Editing a Minibinder Against a Bacterial Type II Restriction Endonuclease

Target, a bacterial type II restriction endonuclease: MDLEQTFLKIIEKKHKELNLGQDYNAIFSKIRDFEANAIGQIGEEFLKSVLNAIDEVINDGIIHDEYDIMTKSGASFEVKTARKGRTNNTFQFNGINPRYNYHFLICLGVCEDKLLYRVFKKDEINYIHKERKYFMKQNEFKKQLVPMNPDNQVNYKLTLNLKELKEIVNLIKELEGILELDKYF

Starting binder: MSEEQKIKNKAKVEIVFSLLKIVQELMEEYKDDEDLYEKLKNLQDNANGAINFYEDLVDSGSSEDQQLFTFAAEYFFKELEDFIEILKERQ

Structure prediction before any mutation:
Amino acid sequence: MDLEQTFLKIIEKKHKELNLGQDYNAIFSKIRDFEANAIGQIGEEFLKSVLNAIDEVINDGIIHDEYDIMTKSGASFEVKTARKGRTNNTFQFNGINPRYNYHFLICLGVCEDKLLYRVFKKDEINYIHKERKYFMKQNEFKKQLVPMNPDNQVNYKLTLNLKELKEIVNLIKELEGILELDKYF
Amino acid sequence: MSEEQKIKNKAKVEIVFSLLKIVQELMEEYKDDEDLYEKLKNLQDNANGAINFYEDLVDSGSSEDQQLFTFAAEYFFKELEDFIEILKERQ
């Protein structure tokens, strides 16, 4: 599977669906034409396609509150997609819920010329009582999940920079490693 | 979105940019203090997040993006204030 071509086809389909007509030179440049909800739909569709090629996606067309994708092995995935900031090299992954019962969080970062990703386990989200804050902690990586509104304990964001994300070419091998163990049944 | 609200939003994001420069200066000053440096990195992320929400707000003009930007900027300001209190307590 050529992941960048797969993602490009999804962008092209959504671009046509929304009747957008601008010409662009970079491979993913059309990503700038979309509002946040369309970007999320593109990312979810892409990762469903990838996961279905690795292990059958069993919840296609079914909406579930606590995860976006469930595979035949029983692994559940939450998907967050973000564009790179115009004036900085960061991505804002919104709508993360530390209390929902998913096994993995996939963050998909979209640049105009490349795709980046990172996979977290749900268990890597930790509440630190002394600071009264949630942190994502993976090996030496540690970063706060930041509240998105004052009255909500369910919507957090995670900021990742370019160096905290991996090149998309590694995605399939990483996901295959996750799914081979069948330990999520 | 009104022209008055556009002016207020721009003023607020310019304050975020100015404070981000200060955060980055503090990061260089405290680069060898692991605890303070970690907190400063989080502050930088908060500022960059607010800036990115501003970019989205300029594109959409939506009430949802207005709320996201406003809260992100105010959260950054509050967290920076708390950091300043930490510095005062270390003296």

Every structure and binding effect discussed here comes from computation, and none from measurement.

Problem: What is the expected affinity change for the N48D/F53V/E55K variant relative to its parent, the best design so far?

Solution: A large predicted decrease. In the parent's second helix, Asn48 rests against target Asn88 and Thr90, Phe53 against target Asn94 and Lys157, and Glu55 hydrogen-bonds to the target's Arg86–Thr87 loop. The variant cannot be placed reliably. A lysine beside Arg86 may be repelled, but no edit is isolated. The starting design remains the parent.

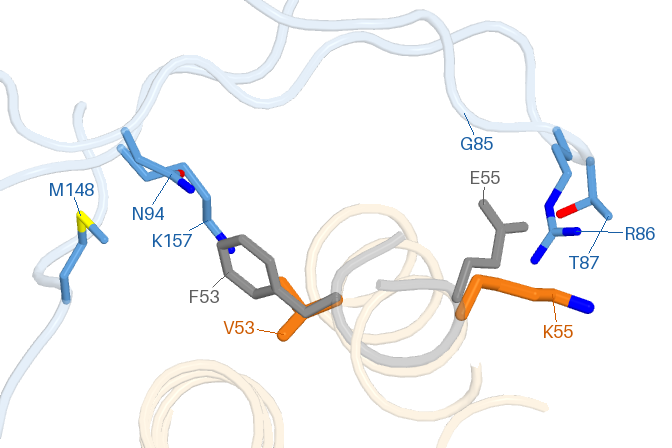
E55K and F53V near target Arg86, Thr87, Asn94 and Lys157, with old side chains gray, new ones orange and target residues blue. Throughout, dashed lines are the polar contacts of just the one model drawn; a bond that most other predictions lack is treated as absent in the text.

Problem: Does N52A raise, lower or preserve predicted binding?

Solution: It lowers it. Binder Asn52, in the second helix, hydrogen-bonds to target Asn88 and Thr90, including the latter's backbone. Alanine keeps only the contact with target Gln92. New binder contacts with target Met148 apparently cannot replace those bonds, and the edit is dropped.

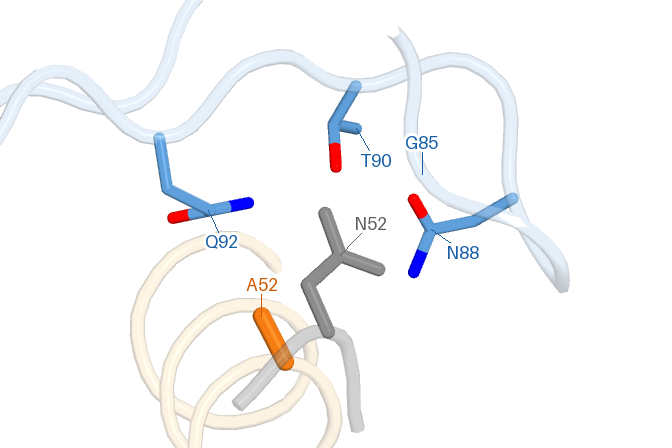
N52A beside target Asn88, Thr90 and Gln92.

Problem: In short, what is the expected effect of N48Q/Y75N?

Solution: It is expected to diminish binding. Binder Gln48 keeps the old contacts, and its backbone bonds to target Asn88. In the third helix, however, Tyr75 had hydrogen-bonded to target Gln144 and covered Val146 and Pro147, whereas asparagine only grazes Val146. Binder Glu38 also loses its salt bridge to target Lys142. Either edit could be responsible, and neither is kept.

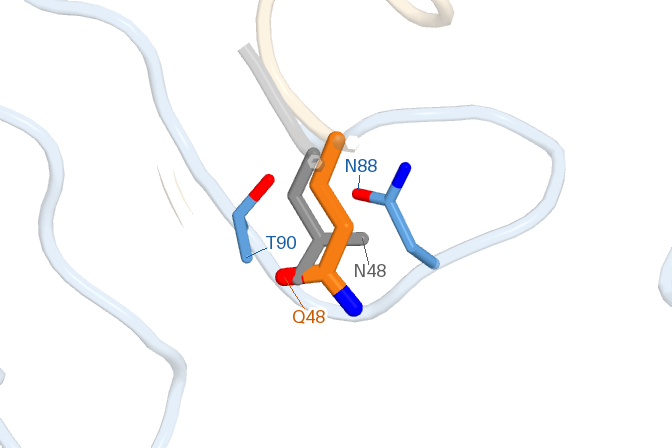
N48Q beside target Asn88 and Thr90.

Problem: How does D45N affect modelled affinity?

Solution: Affinity is predicted to decrease. Binder Asp45, in the second helix, forms a salt bridge with target Lys143 and touches Thr159. Asparagine, similar in size but neutral, merely touches Lys143, and the bridge from binder Glu38 to target Lys142 also disappears. The charge seems to matter, and Asp45 stays.

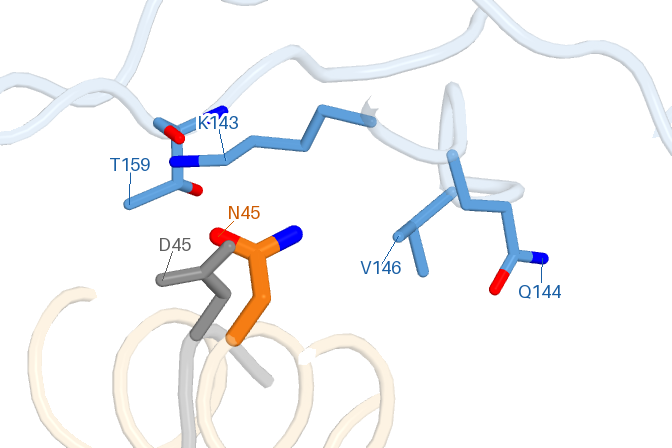
D45N near target Lys143 and Thr159.

Problem: Is the K78R variant predicted to be better, worse or tied?

Solution: Tied. Neither lysine nor arginine at this third-helix position holds a steady contact with the target, and the charge is unchanged. The parent stands.

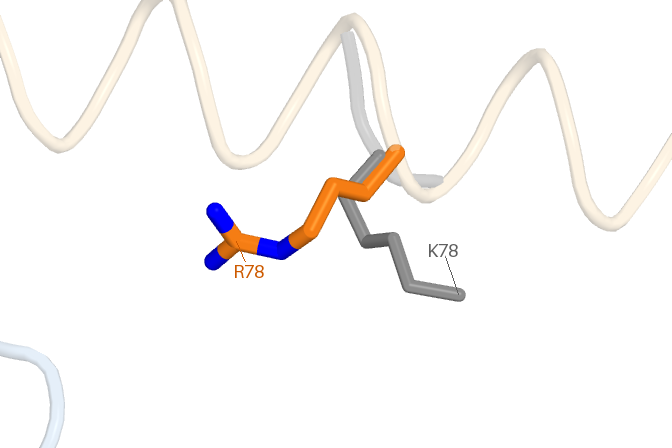
K78R, with no target residue near enough to draw.

Problem: Would the F53A variant be expected to bind less well than the parent?

Solution: No, it is predicted to bind better. Alanine gives up the ring's contacts with target Asn94 and Lys157, while binder Leu68, in the third helix, gains one with target Met148. Perhaps a purely nonpolar ring is a poor neighbour for those two polar side chains. This variant becomes the parent.

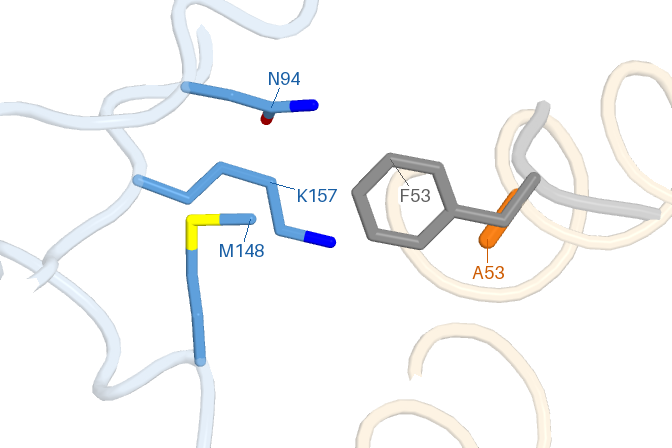
F53A near target Asn94, Met148 and Lys157.

Problem: What affinity change is expected for E55Y/Y75F/E79D?

Solution: A large predicted decrease. Binder Tyr55 touches target Arg86 and Thr87 without glutamate's hydrogen bonds. Phe75 still covers target Val146 and Pro147 but has no hydroxyl for Gln144. In the third helix, shortening Glu79 to aspartate breaks a salt bridge with target Lys133. Each edit removes a polar link, so the cost may be shared. All are discarded.

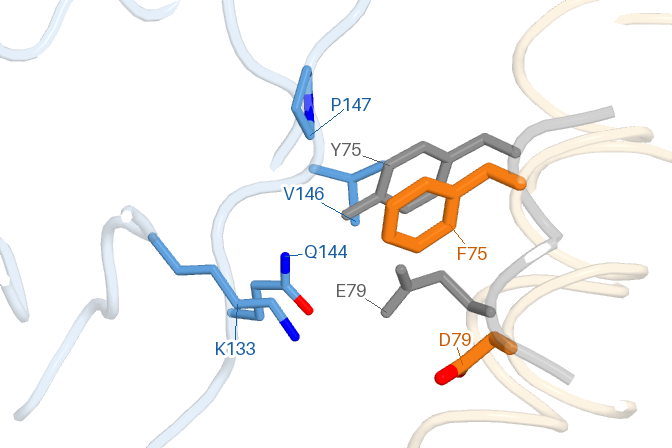
Y75F and E79D near target Lys133, Gln144, Val146 and Pro147.

Problem: Does L87I raise, lower or preserve predicted binding?

Solution: It preserves it. This swaps similar hydrophobic residues late in the binder's third helix, where neither steadily meets the target. The parent is unchanged.

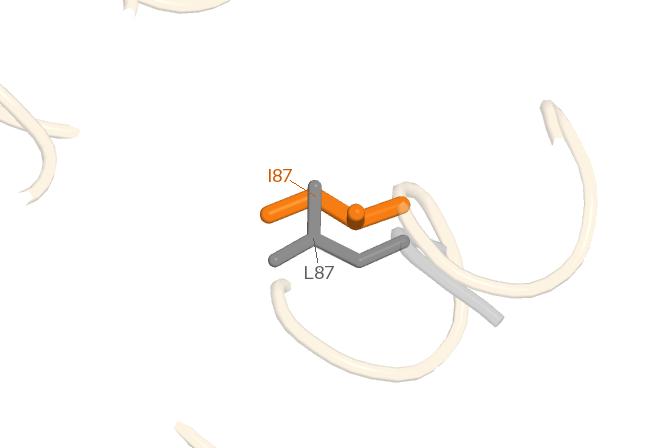
L87I, with no target residue within drawing range.

Problem: Briefly, what should we expect of D45Q/D59Y/E79Y?

Solution: It is expected to diminish binding greatly. Binder Asp45, Asp59 and Glu79 had formed salt bridges with target Lys143, Arg86 and Lys133, respectively. With all of them neutral, no dependable bound arrangement emerges. Lost charge complementarity is the likely cause, though we cannot apportion it. The acids stay.

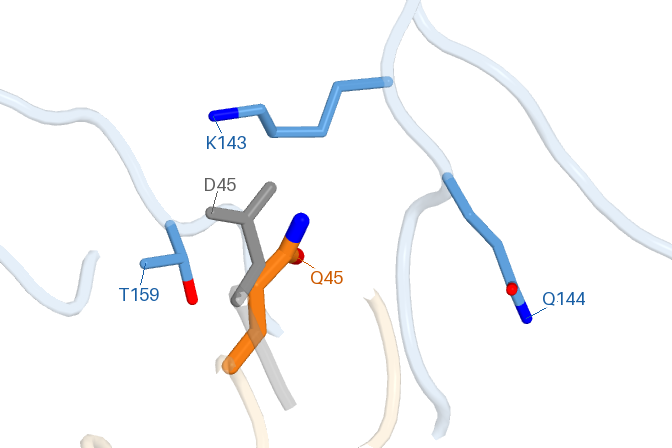
D45Q near target Lys143, Gln144 and Thr159.

Problem: How does A50Y/L68F affect modelled affinity?

Solution: Predicted affinity decreases sharply. Binder Ala50, in the second helix, only brushes target Lys157, and tyrosine finds no steady partner. Phe68 touches target Met148 as leucine did. The contacts do not explain the loss, though the added bulk might disturb the binder's own helices. Both edits are dropped.

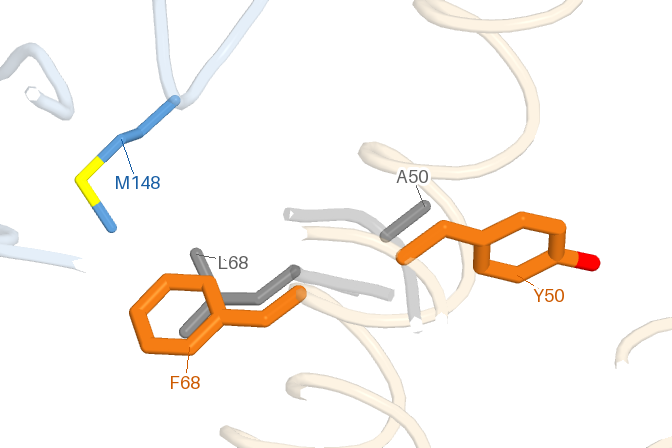
L68F and A50Y, with target Met148.

Problem: Is N42D/D45N/E55D predicted to be better, worse or tied?

Solution: Worse. Binder position 42, in the second helix, only skims target Phe135 and Gln144 as either residue. Asn45 forfeits the salt bridge to target Lys143, an edit already unfavorable alone. Asp55 keeps its charge but loses the hydrogen bonds to the target's Arg86–Thr87 loop, probably for lack of reach. The parent stands.

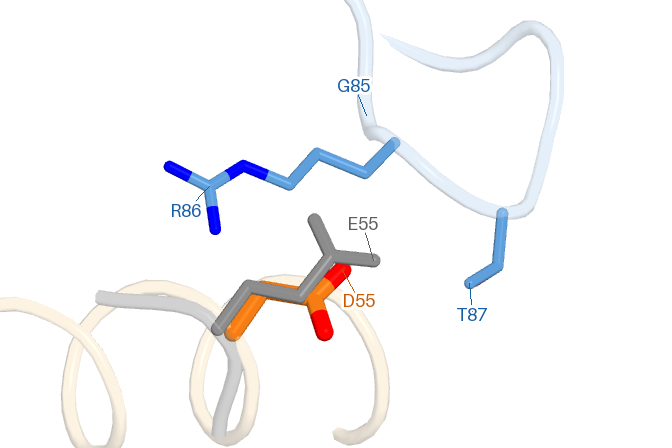
E55D beside target Gly85, Arg86 and Thr87.

Problem: Would D45E/F71W be expected to bind less well than the parent?

Solution: Yes, less well in the prediction. Binder Glu45 keeps the bridge to target Lys143 but comes near the like-charged target Glu164. In the third helix, Phe71 lies along the target loop from Pro147 to Pro150; tryptophan loses Pro147, and binder Leu68 loses Met148. Either enlargement may fit poorly, and neither is retained.

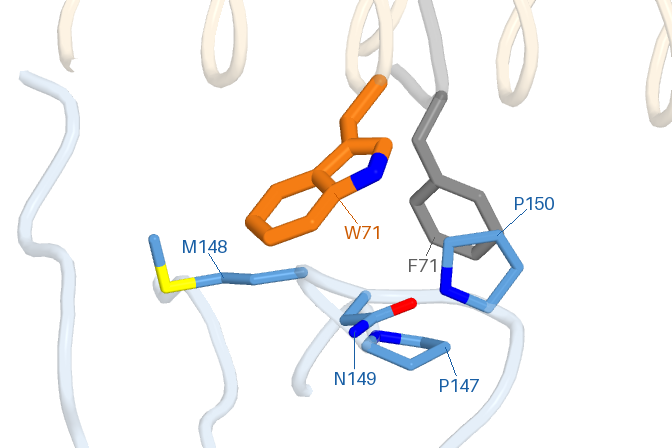
F71W against target Pro147, Met148, Asn149 and Pro150.

Problem: What is the expected affinity change for D45L/A50D/L68F?

Solution: A large predicted decrease. Binder Asp50 gains a hydrogen bond to target Gln92 and a salt bridge to Lys157, but Leu45 cannot bridge to target Lys143, and Phe68 leaves Met148. The binder shifts, and its Asp59 parts from target Arg86. New bonds seem not to repay the disruption, so the variant is set aside.

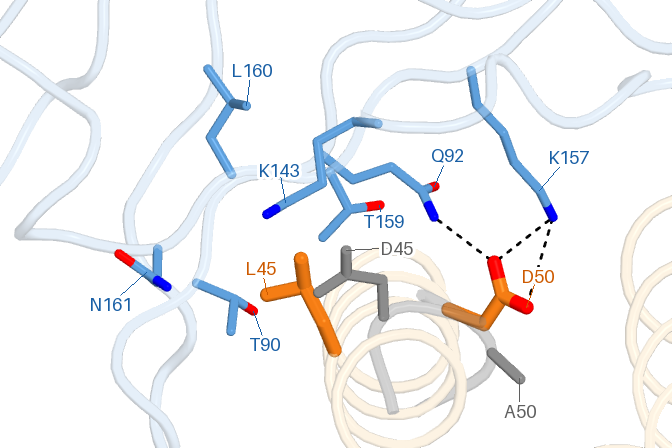
D45L and A50D near target Gln92, Lys143, Lys157 and Thr159.

Problem: Does N48Q alone raise, lower or preserve predicted binding?

Solution: It lowers it. Binder Gln48 still meets target Asn88 and Thr90 and adds a backbone hydrogen bond to Asn88, while binder Leu68 loses target Met148. The local contacts offer no clear explanation, but this edit may have contributed to the N48Q/Y75N result. Asn48 stays.

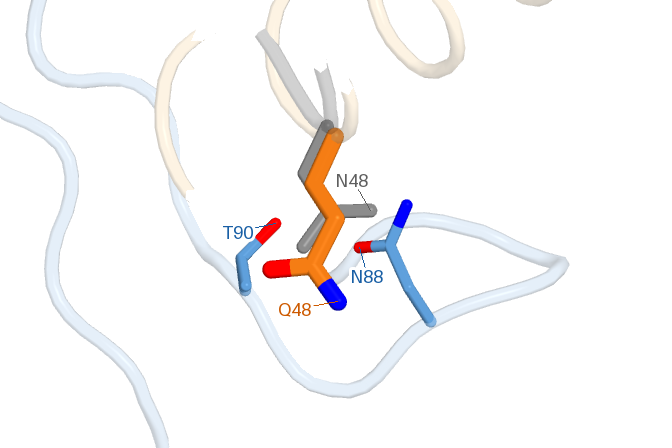
N48Q next to target Asn88 and Thr90.

Problem: What is the expected effect of N52D/E55I/F71Y?

Solution: It is expected to diminish binding greatly. Binder Asp52 bonds to target Asn88 and Gln92 but no longer Thr90. Ile55 touches target Arg86 and cannot hydrogen-bond through its side chain, while Tyr71 keeps phenylalanine's contacts. The edits at 52 and 55 are the likelier causes, though unproven. None is kept.

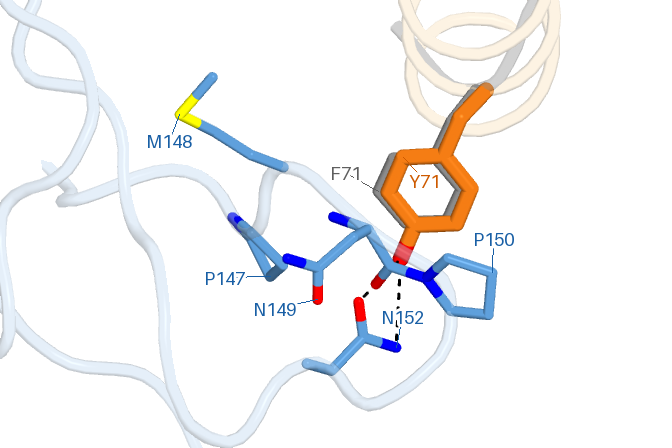
F71Y along the target loop from Pro147 to Pro150.

Problem: How does N9D/N42Q affect modelled affinity?

Solution: Affinity is predicted to increase. Binder position 9, in the first helix, has no steady target contact either way. Where Asn42 only skimmed the surface, the longer glutamine settles against target Gln144 and hydrogen-bonds to its backbone. The backbone of binder Gly49 also bonds to target Lys157. Glutamine's reach is a plausible cause, although it is not tested alone. Both edits enter the new parent.

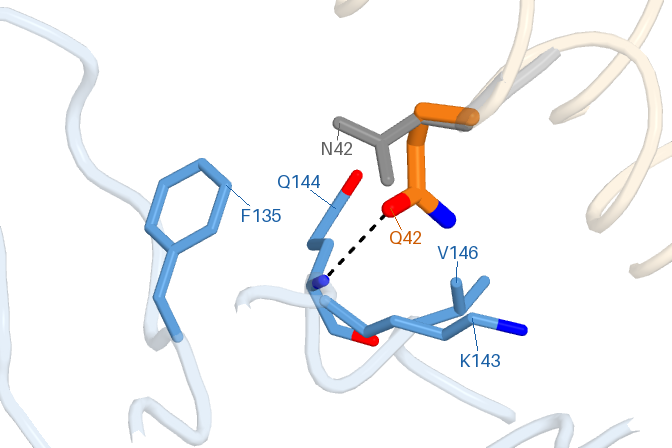
N42Q near target Phe135, Lys143 and Gln144.

Problem: Is K41S/A53Y/K78R predicted to be better, worse or tied?

Solution: Better. Binder positions 41, in the second helix, and 78 make no steady target contact before or after. Ala53 only grazed target Lys157, whereas tyrosine lies against Lys157 and Asn94 and hydrogen-bonds to the latter. Binder Glu38 bridges to target Lys142, while the Gly49 bond is lost. Tyrosine is the likeliest contributor, but the edits come together and all are carried forward.

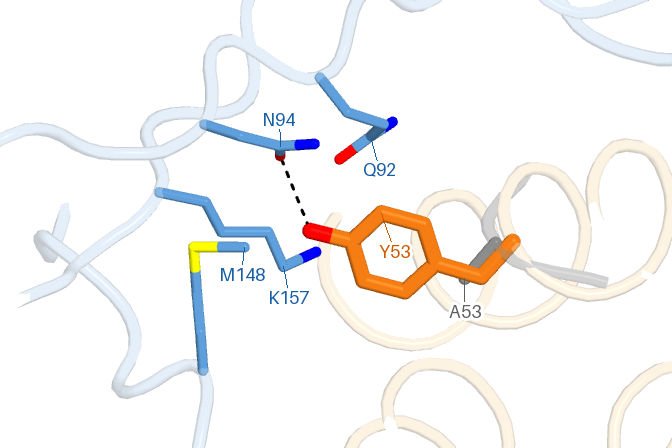
A53Y near target Gln92, Asn94, Met148 and Lys157.

Problem: Would Y53F be expected to bind less well than the parent?

Solution: Yes, it is predicted to bind less well. Phenylalanine still touches target Asn94 and Lys157, and adds Met148, but loses the hydrogen bond to Asn94. This isolates the hydroxyl. Since alanine also beat phenylalanine earlier, we can infer that a ring pays here when it brings a polar partner for Asn94. Tyr53 stays.

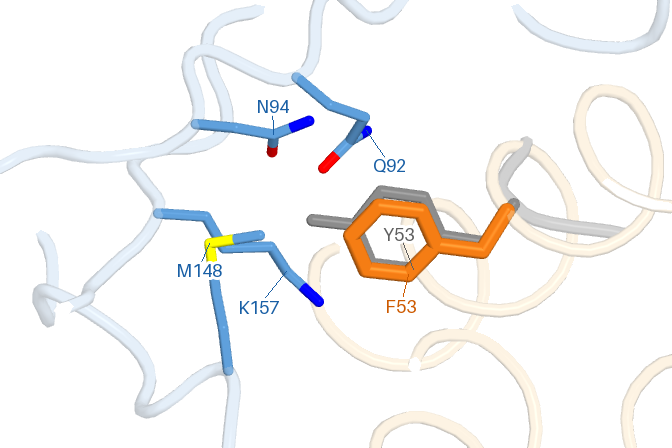
Y53F near target Asn94, Met148 and Lys157.

The best design overall carries N9D/K41S/N42Q/F53Y/K78R relative to the start. It is predicted to bind far better, with a confidently modelled interface.

Final binder: MSEEQKIKDKAKVEIVFSLLKIVQELMEEYKDDEDLYEKLSQLQDNANGAINYYEDLVDSGSSEDQQLFTFAAEYFFRELEDFIEILKERQ

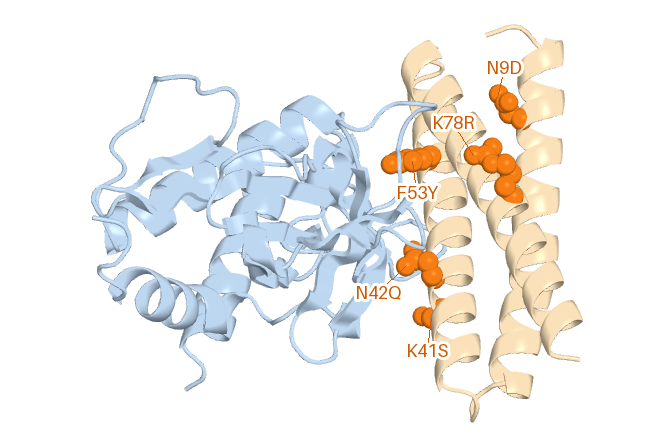
The final complex, with the target pale blue, the binder pale orange and side chains that differ from the start as orange spheres.

So what does this target want? The predictions favor acids facing its basic residues: binder Glu38, Asp45, Asp59 and Glu79 opposite target Lys142, Lys143, Arg86 and Lys133, with the clearest evidence for Asp45. Along the binder's second helix, they favor polar side chains of the proper reach: Gln42 for the backbone of target Gln144, Asn48 and Asn52 for target Asn88 and Thr90, Tyr53 for target Asn94, and Glu55 for the Arg86–Thr87 loop. On the third helix, Leu68, Phe71 and Tyr75 supply nonpolar surface for the target's Val146–Pro150 loop, with Tyr75 also bonding to Gln144.

Single edits argue against neutralizing binder position 45, lengthening 48, trimming 52 or placing phenylalanine at 53. Combined edits suggest, less firmly, avoiding bulk at 50, larger rings at 68 and 71, and replacements for Glu55, Tyr75 or Glu79. Conservative swaps at 78 and 87, which lack steady target contacts, make little predicted difference.